Side-chain substitutions in a minibinder designed against a WYL domain-containing protein

The starting design was a 92-residue, three-helix minibinder modelled against a WYL domain-containing protein from Gammaproteobacteria. Its first and third helices lay across a largely hydrophobic surface, with an N-terminal loop running alongside a loop of the target. All structures and binding outcomes described here were computed rather than measured.

Target sequence: MSNKTSIEGLSALLHTLMLIPQHRWITVRELQQQLALLDIHRTTRSIKRYLDEVIVDVFNVECDSMSMPHVYRKTSEQLWKFNKQEMLYWQLTNKYLLPLVPDALNYGQGRSSERDKPLPHKGSAHSKEQEWLAKVHVSLPTIREWSHEQRQVLNAVHTALLNNRMLNISSQVLQQEKALIEPLGLSVQCDALLLLFRLSGQPTIRTLAVPLIDEASVSTFSFIYPTDFNLEQFMHEHAEIRASQI

Starting design: SFLERFRTLSSDSIRELRRVLEEALEFSKNSDNTEEAAREFLARYFEEKLRAFEAEEGEDSGDTRAAAAYFRPQFELFAPGIIKIVAFMRRQ

Predicted starting complex, target first:
């Protein structure tokens, strides 16, 4: 059993991965030539197998198979290709929850890499993380307790946001019985899940708590998401309203 | 921060990935089931990293469970890719 051949193949595969550029396309033959400069000699068939059977599937590398010959490039500074759901999960966690974690408890964040690991305390029977968690509270909507009808409304809102589709809504809080809206975003404020939107044809951004929407259906009409709207900037400009209520 | 070394394309990330893959290849060299052997190696690798963390922070059953809960989801993101590479190299 030859482990040496597998290790040499691994080295060739990893050097192939390292040689793939991010800001231009490269061919298998070009990769072969660059590998040869590193004294790594592989056939174009072997290099293409590294690319097509492993590298494109595992790492952030794409192939333009419409090109003749096929060309490859890196799509991200991130090493691993996660599926889109895993990526979304980590982006949400990193954006909203990770900043709440003290540096002393942040095991995987590189921000403290130039300092010693900052867990300074030995717990006798309890972890510092659990003691800290008991002192932290984040108010979130309890969507699991929502009715089937409320969840259907939320699903319609999500579908419209994902696809830049207009939304038909009804709500007793709106003075109109029915409204065609352009949904712009969701925001959590004081346990409420708020929909930010514009009425069709109007520039004013309005808010409505999602549970106060009686019915929602995704329209066949799409809209162009406004280039002059940024949800985070908008909510930042209104953050003082929340602080003044405390 | 060993999981951070797997997230970006850097010399450190590639060096650590190479080390893990070489060890997984060595562990699996006599196995009839390469994927199962690679999974077993990775489980041991995770436990060793957890134990090293415990040694630096002082062992505590609560601290151990919290550290495992923090690291396990991150480790599970990388494991399928590592297993695929090991299986590919063994089929070569």
């Amino acid at each position: 059993m030859s482990n040496k051949t597998s290790i040499e193949g691994l080295s060739a595969l990893l050097h192939t991965l390292m040689l793939i550029p991010q800001h231009r396309w490269i061919t298998v033959r070009e990769l072969q030539q660059q590998l040869a400069l590193l004294d790594i000699h592989r056939t174009t068939r072997s290099i293409k197998r590294y690319l097509d059977e492993v590298i494109v599937d595992v790492f952030n590398v794409e192939c333009d198979s419409m090109s003749m010959p096929h060309v490859y490039r890196k799509t991200s500074e991130q090493l691993w290709k996660f599926n889109k759901q895993e990526m979304l999960y980590w982006q949400l966690t990193n954006k909203y929850l990770l900043p709440l974690v003290p540096d002393a408890l942040n095991y995987g964040q590189g921000r403290s890499s130039e300092r010693d690991k900052p867990l300074p305390h030995k717990g006798s029977a309890h972890s510092k993380e659990q003691e800290w968690l008991a002192k932290v509270h984040v108010s979130l909507p309890t969507i699991r307790e929502w009715s089937h009808e409320q969840r259907q409304v939320l699903n319609a809102v999500h579908t419209a946001l994902l696809n830049n589709r207009m939304l038909n809504i009804s709500s007793q809080v709106l003075q109109q019985e029915k409204a065609l809206i352009e949904p712009l975003g969701l925001s959590v404020q004081c346990d409420a899940l708020l929909l930010l939107f514009r009425l069709s044809g109007q520039p004013t951004i309005r808010t409505l708590a999602v549970p106060l929407i009686d019915e929602a259906s995704v329209s066949t009409f799409s809209f162009i998401y406004p280039t002059d709207f940024n949800l985070e900037q908008f909510m930042h400009e209104h953050a003082e309203i929340r602080a003044s209520q405390i | 921060s060993f999981l951070e070394r797997f997230r970006t394309l850097s010399s450190d990330s590639i060096r650590e990935l190479r080390r893990v893959l070489e060890e997984a290849l060595e562990f699996s060299k006599n196995s009839d089931n390469t994927e199962e052997a690679a999974r077993e190696f990775l489980a041991r690798y995770f436990e060793e990293k957890l134990r090293a963390f415990e040694a630096e922070e002082g062992e505590d059953s609560g601290d151990t469970r919290a550290a495992a809960a923090y690291f396990r989801p991150q480790f599970e993101l990388f494991a399928p890719g590592i297993i695929k590479i090991v299986a590919f190299m063994r089929r070569q």

On the binder's first helix, L17 rested on target F59 and W80, while L21 and L25 covered target L10. On the third, F78 met target W80 and F82, I85 met target V54 and F59, and F88 lay among target L13, R49, Y50, E53 and V54. Binder R7 and L9 paired through their backbones with target L79 and E77. Each candidate was built from and compared with the template, the best design up to that point.

Candidate 1, L17→A/Y70→F/I85→V/F88→I, was far less likely to bind, by the model. It yielded no reliable pose. Binder Y70 had made no stable contact, but the other substitutions all shortened side chains that met the target's hydrophobic surface, including F59, W80, V54 and L13. Their combined loss of bulk may have left that surface poorly covered.

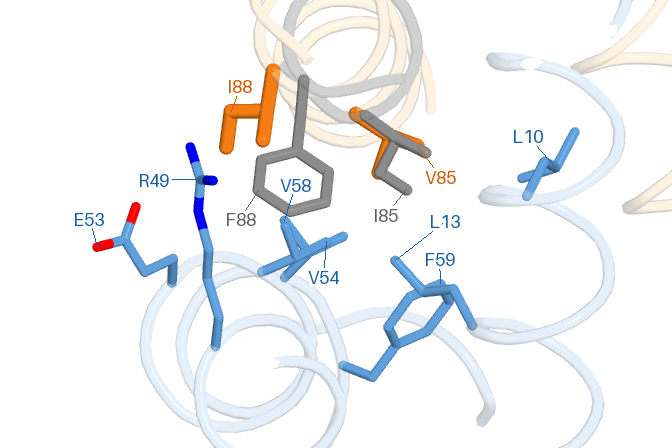
F88→I and I85→V near target L13, V54 and F59, with old side chains in gray, new ones in orange and target residues in blue. Dashes in these pictures mark polar contacts in a single prediction; the discussion ignores those that don't recur across predictions.

In candidate 2, L9→I/D60→S/D63→N was predicted to be tolerated, leaving the template unchanged. Binder I9 kept leucine's contacts with target K74 and L79 and its backbone hydrogen bond to target E77, as might be expected of a similarly sized hydrophobic residue. Binder N63 reached target E129 without evident benefit.

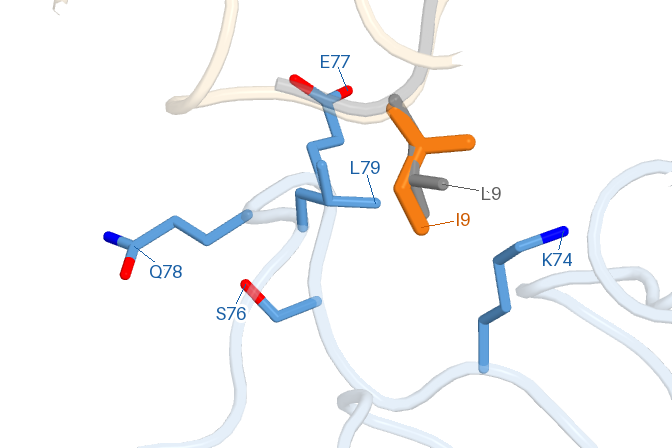
L9→I beside target K74, E77 and L79.

F6→Y/L77→F/K84→N/F88→L, candidate 3, was predicted to be severely damaging. Binder L88 retained only target R49 and V54 from the pocket that phenylalanine had occupied, and N84 lost the salt bridge to target D57. Binder Y6 left target W80 for L19 and L38, the loop's backbone pairing disappeared, and binder F77 exchanged target E86 for N83. With so much rearranged, no single cause could be assigned.

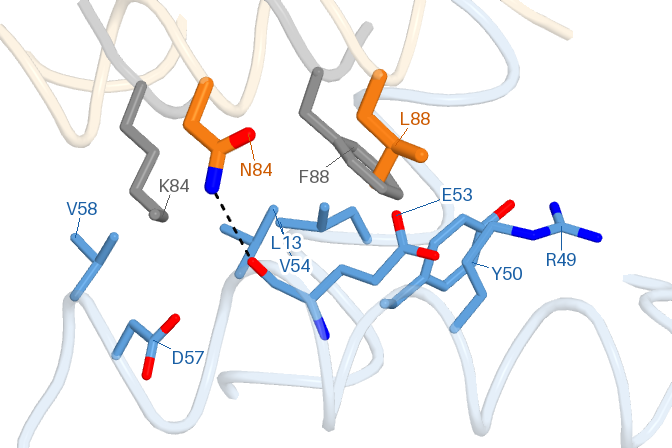
F88→L and K84→N near target R49, Y50, V54 and D57.

The model rated candidate 4, F6→L/L21→Y/F78→Q, much less likely to bind. No dependable pose emerged. The substitutions removed aromatic rings that had contacted target W80 and placed a bulkier side chain at target L10, either of which could have disturbed the fit.

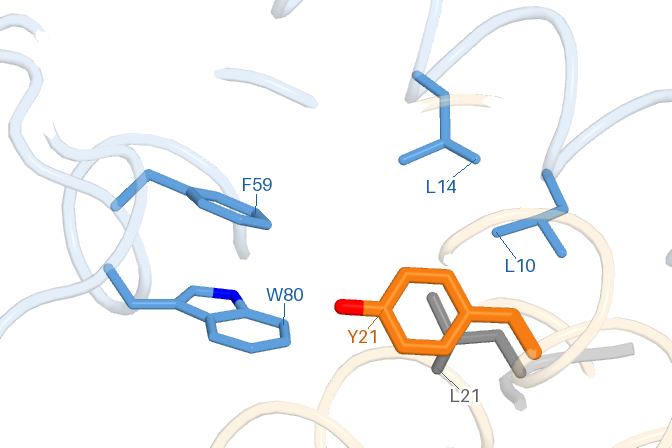
L21→Y near target L10, L14, F59 and W80.

Candidate 5 carried L3→R/G81→R/M89→L and was more likely to bind, by the model, so it became the template. Binder G81 had only grazed the target. Arginine there lay against target V58, W80 and F82, hydrogen-bonded to the backbone of target K81 and formed a salt bridge with target E86. Binder R3 gained target Y107, while L89 kept target S6, G9 and L10 but lost L13. The binder's loop also shifted, giving up its pairing with target L79. A long chain with a charged tip seemed well suited to position 81, although its contribution was not isolated.

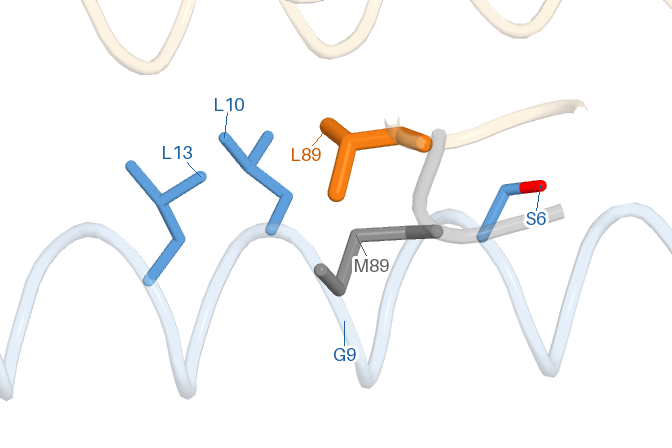
M89→L against target S6, G9, L10 and L13.

L17→V/D63→Y/F88→Y left candidate 6 about as likely to bind as the template, by the model, and was not retained. Binder Y88 kept target L13, Y50, E53 and V54, whereas V17 held target W80 but lost F59, and Y63 reached target L100. Set against the earlier isoleucine and leucine variants, this suggested that position 88 favored an aromatic ring.

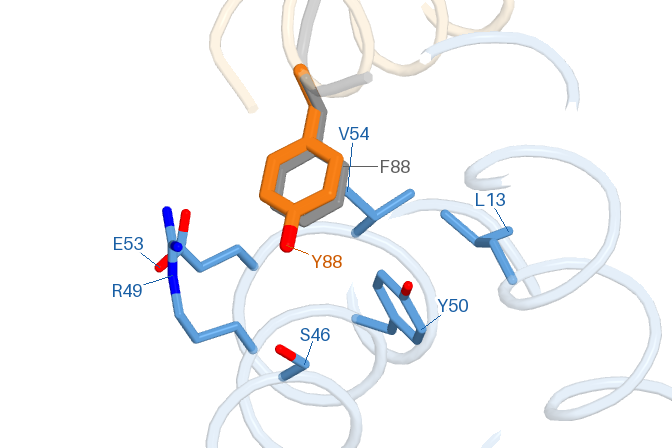
F88→Y among target L13, Y50, E53 and V54.

For candidate 7, R3→M/L89→K/R90→K was predicted to be damaging. Binder M3 lost target Y107, and K90 lost the hydrogen bonds that arginine had made to target N3 and S6. Binder K89 hydrogen-bonded to the backbone of target G9 but brought a charge close to target L10. The loop regained its pairing with target L79, which apparently did not compensate.

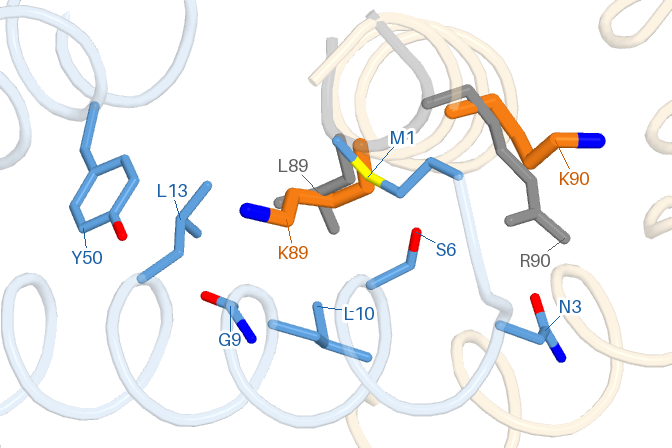
L89→K and R90→K near target N3, S6, G9 and L10.

Candidate 8, F6→Y/K29→I/L77→Y, made no appreciable difference to predicted binding and was set aside. Binder Y77 still met target F82 and E86, I29 still met target N3, and position 6 had no stable contact before or after. An aromatic residue at 77 could therefore be accommodated, at least on this template.

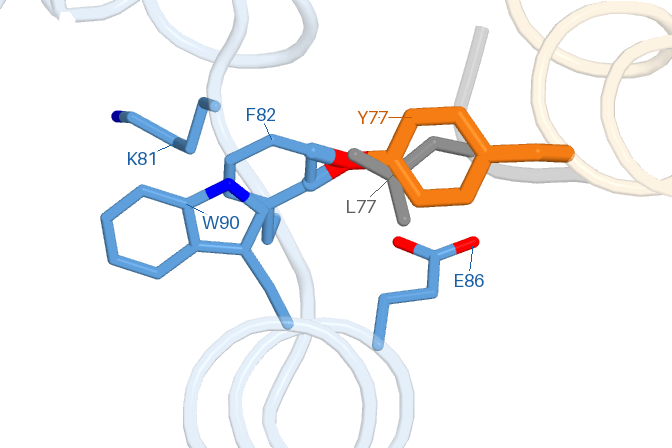
L77→Y beside target F82, E86 and W90.

The substitutions of candidate 9, L21→Q/D63→Q/F78→K/K84→R, were predicted to be tolerated but were not adopted. Binder R84 preserved the salt bridge to target D57 and added a hydrogen bond to the backbone of target E53. Binder Q21 stayed on target L10, Q63 met target L133, and K78 lay against target W80 and W90, presumably through its aliphatic portion. Polarity at 78 was thus unlikely to be the whole explanation for candidate 4.

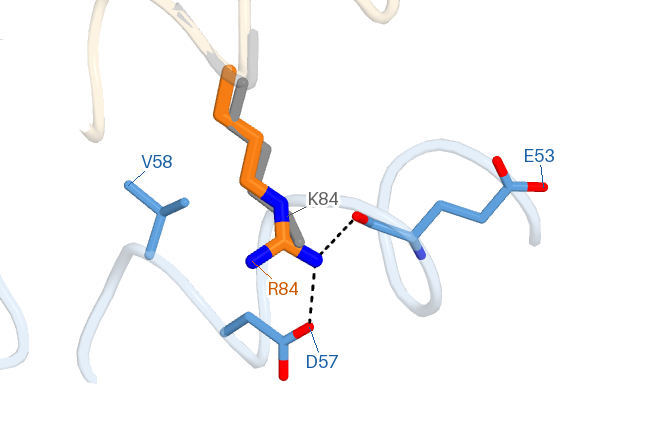
K84→R near target E53, D57 and V58.

With E26→Q/E56→R/L77→E/I85→E, candidate 10 was far less likely to bind, by the model. It could not be placed reliably. Binder L77 had touched target F82 and the acidic E86, and I85 had touched target F59, so glutamates there plausibly introduced repulsion and buried charge. Position 26 had hydrogen-bonded to target N3, while 56 had no stable contact.

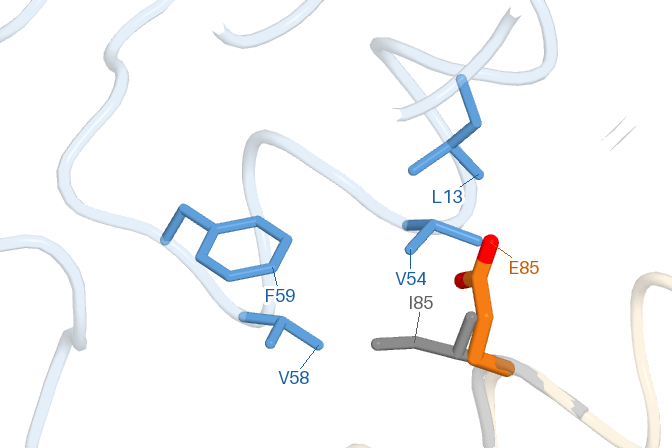
I85→E near target L13, V54, V58 and F59, with the variant laid onto the earlier design's pose.

T8→G/D63→A/R81→K, in candidate 11, was predicted to be neutral, and the template stood. Binder K81 reproduced arginine's contacts, including the hydrogen bond to the target K81 backbone and the salt bridge to target E86. Either long basic residue appeared to serve. Positions 8 and 63 made little or no contact.

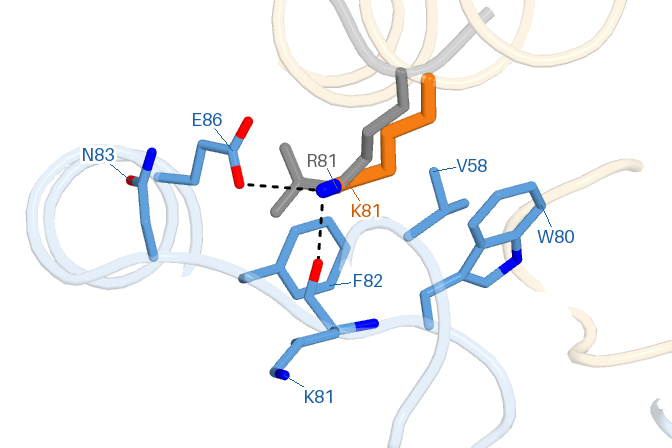
R81→K among target V58, W80, K81, F82 and E86.

Candidate 12, F2→L/F6→T/K84→L, was no more or less likely to bind, by the model, and was not kept. Binder L84 gave up the salt bridge to target D57 and settled against target V54 and V58, suggesting that hydrophobic contact could replace the charge pair. Binder L2 and T6 had no stable contacts.

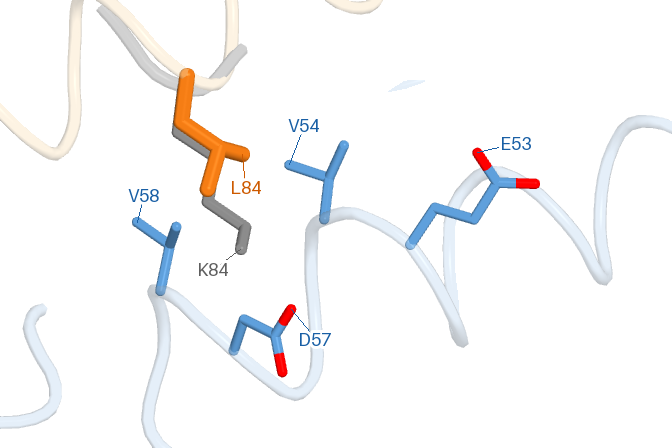
K84→L near target V54, D57 and V58.

Predicted binding for candidate 13, F2→N/S11→K/D63→E/I82→K, was essentially unchanged, and the template again remained. Binder K82 leaned on target W80, which isoleucine had only brushed. Binder E63 grazed target L133, and N2 and K11 made no stable contact, consistent with peripheral roles.

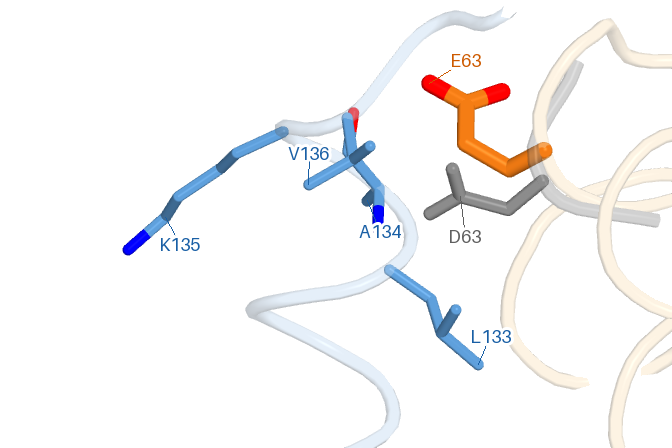
D63→E near target L133, A134 and K135, with the old binder laid onto the new pose.

Candidate 14 combined D12→W/R81→Y/K84→N/Q92→W and was predicted to be less likely to bind. Binder Y81 kept target V58 and W80 but lost F82, the backbone hydrogen bond and the E86 salt bridge. Binder N84 lost target D57 without gaining leucine's hydrophobic contacts. Binder W12 reached target W80, and W92 traded a hydrogen bond to target R49 for contact with S46, R49 and Y50. The added aromatic surface seemingly did not offset the lost polar interactions.

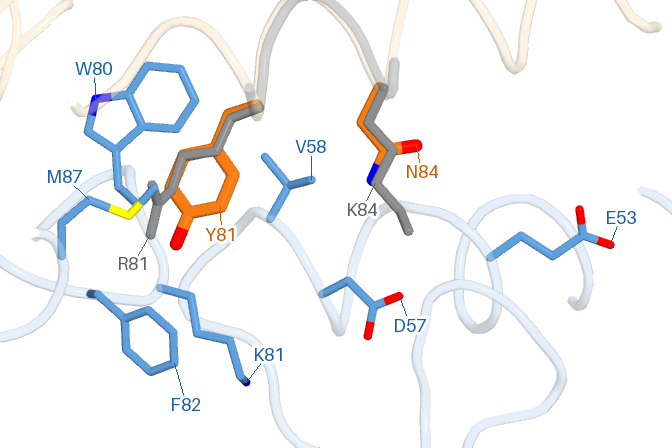
R81→Y and K84→N near target D57, V58, W80 and F82, with the old binder laid onto the new pose.

L9→S/L21→D/E22→I/Q92→M, candidate 15, was predicted to be strongly damaging. The model found no trustworthy pose. Binder L21 had covered target L10, where a short, charged aspartate would probably fit less well than the tolerated glutamine. The other positions had engaged target W80 (binder L9), I7 and L10 (binder E22) and R49 (binder Q92), and may also have contributed.

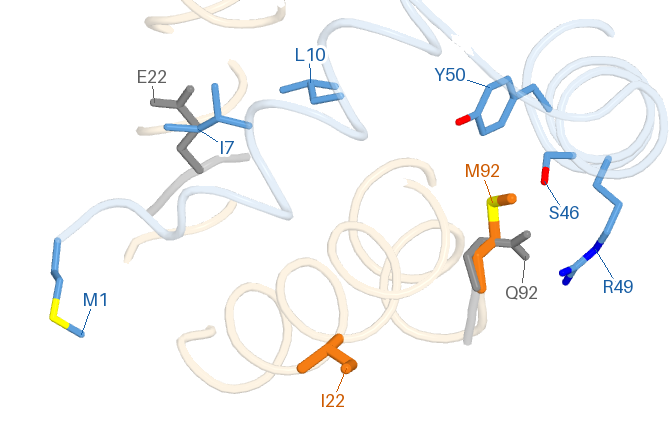
Q92→M and E22→I near target I7, L10, R49 and Y50.

In candidate 16, E4→L/F6→P/R7→M/F78→I was predicted to be advantageous and was carried forward. Binder M7 lay against target L79 and restored the backbone pairing with it, while binder L9 again paired with target E77. Binder I78 kept target W80 and exchanged F82 for W90. Binder P6 only brushed the target, and L4 made no stable contact. Better seating of the loop may have helped, although no substitution was tested alone.

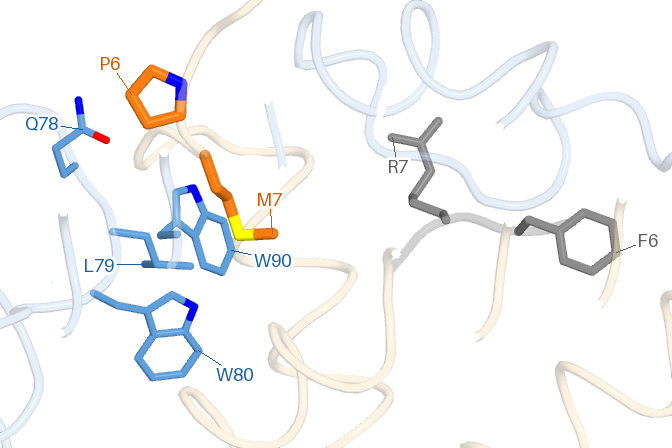
R7→M and F6→P near target Q78, L79, W80 and W90, with the old binder laid onto the new pose.

Candidate 16 was the best design overall and had a confidently predicted interface. It was more likely to bind than the starting design, by the model, and differed from it by L3→R/E4→L/F6→P/R7→M/F78→I/G81→R/M89→L.

Final design: SFRLRPMTLSSDSIRELRRVLEEALEFSKNSDNTEEAAREFLARYFEEKLRAFEAEEGEDSGDTRAAAAYFRPQFELIAPRIIKIVAFLRRQ

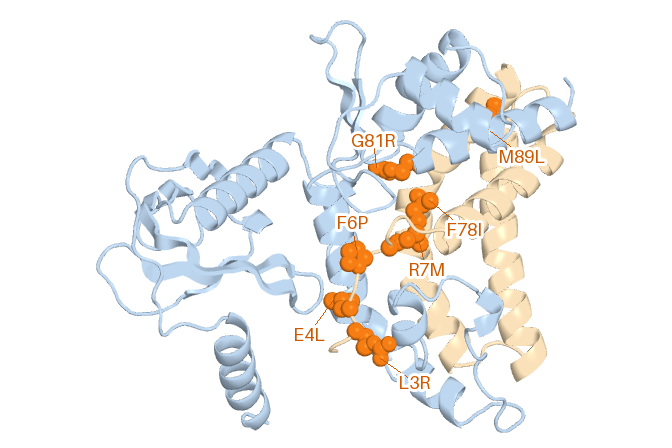
The whole final complex, with the target in pale blue, the binder in pale orange and side chains that differ from the start as orange spheres.

Although every substitution was tested in combination, the predictions favored a hydrophobic center bordered by long basic side chains. The center comprised an aromatic residue at binder position 88 for the target L13/Y50/V54 pocket, isoleucine at 85 and leucine or valine at 17 near target F59 and W80, and leucines at 21, 25 and 89 over target L10. Leucine or tyrosine suited 77, and isoleucine at 78 met target W80 and W90.

Around this center, the predictions favored arginine or lysine at binder position 81 for target E86, arginine at 90 for target N3 and S6, and either a basic residue at 84 for target D57 or leucine for target V54 and V58. They also favored arginine at 3, with hydrophobic residues at 7 and 9 in a loop paired with target L79 and E77. Position 63 accepted varied side chains. Substitutions to avoid, seen only in candidates with poorer predicted binding, included acidic residues at 21, 77 or 85, smaller aliphatic residues at 88, asparagine at 84 and tyrosine at 81.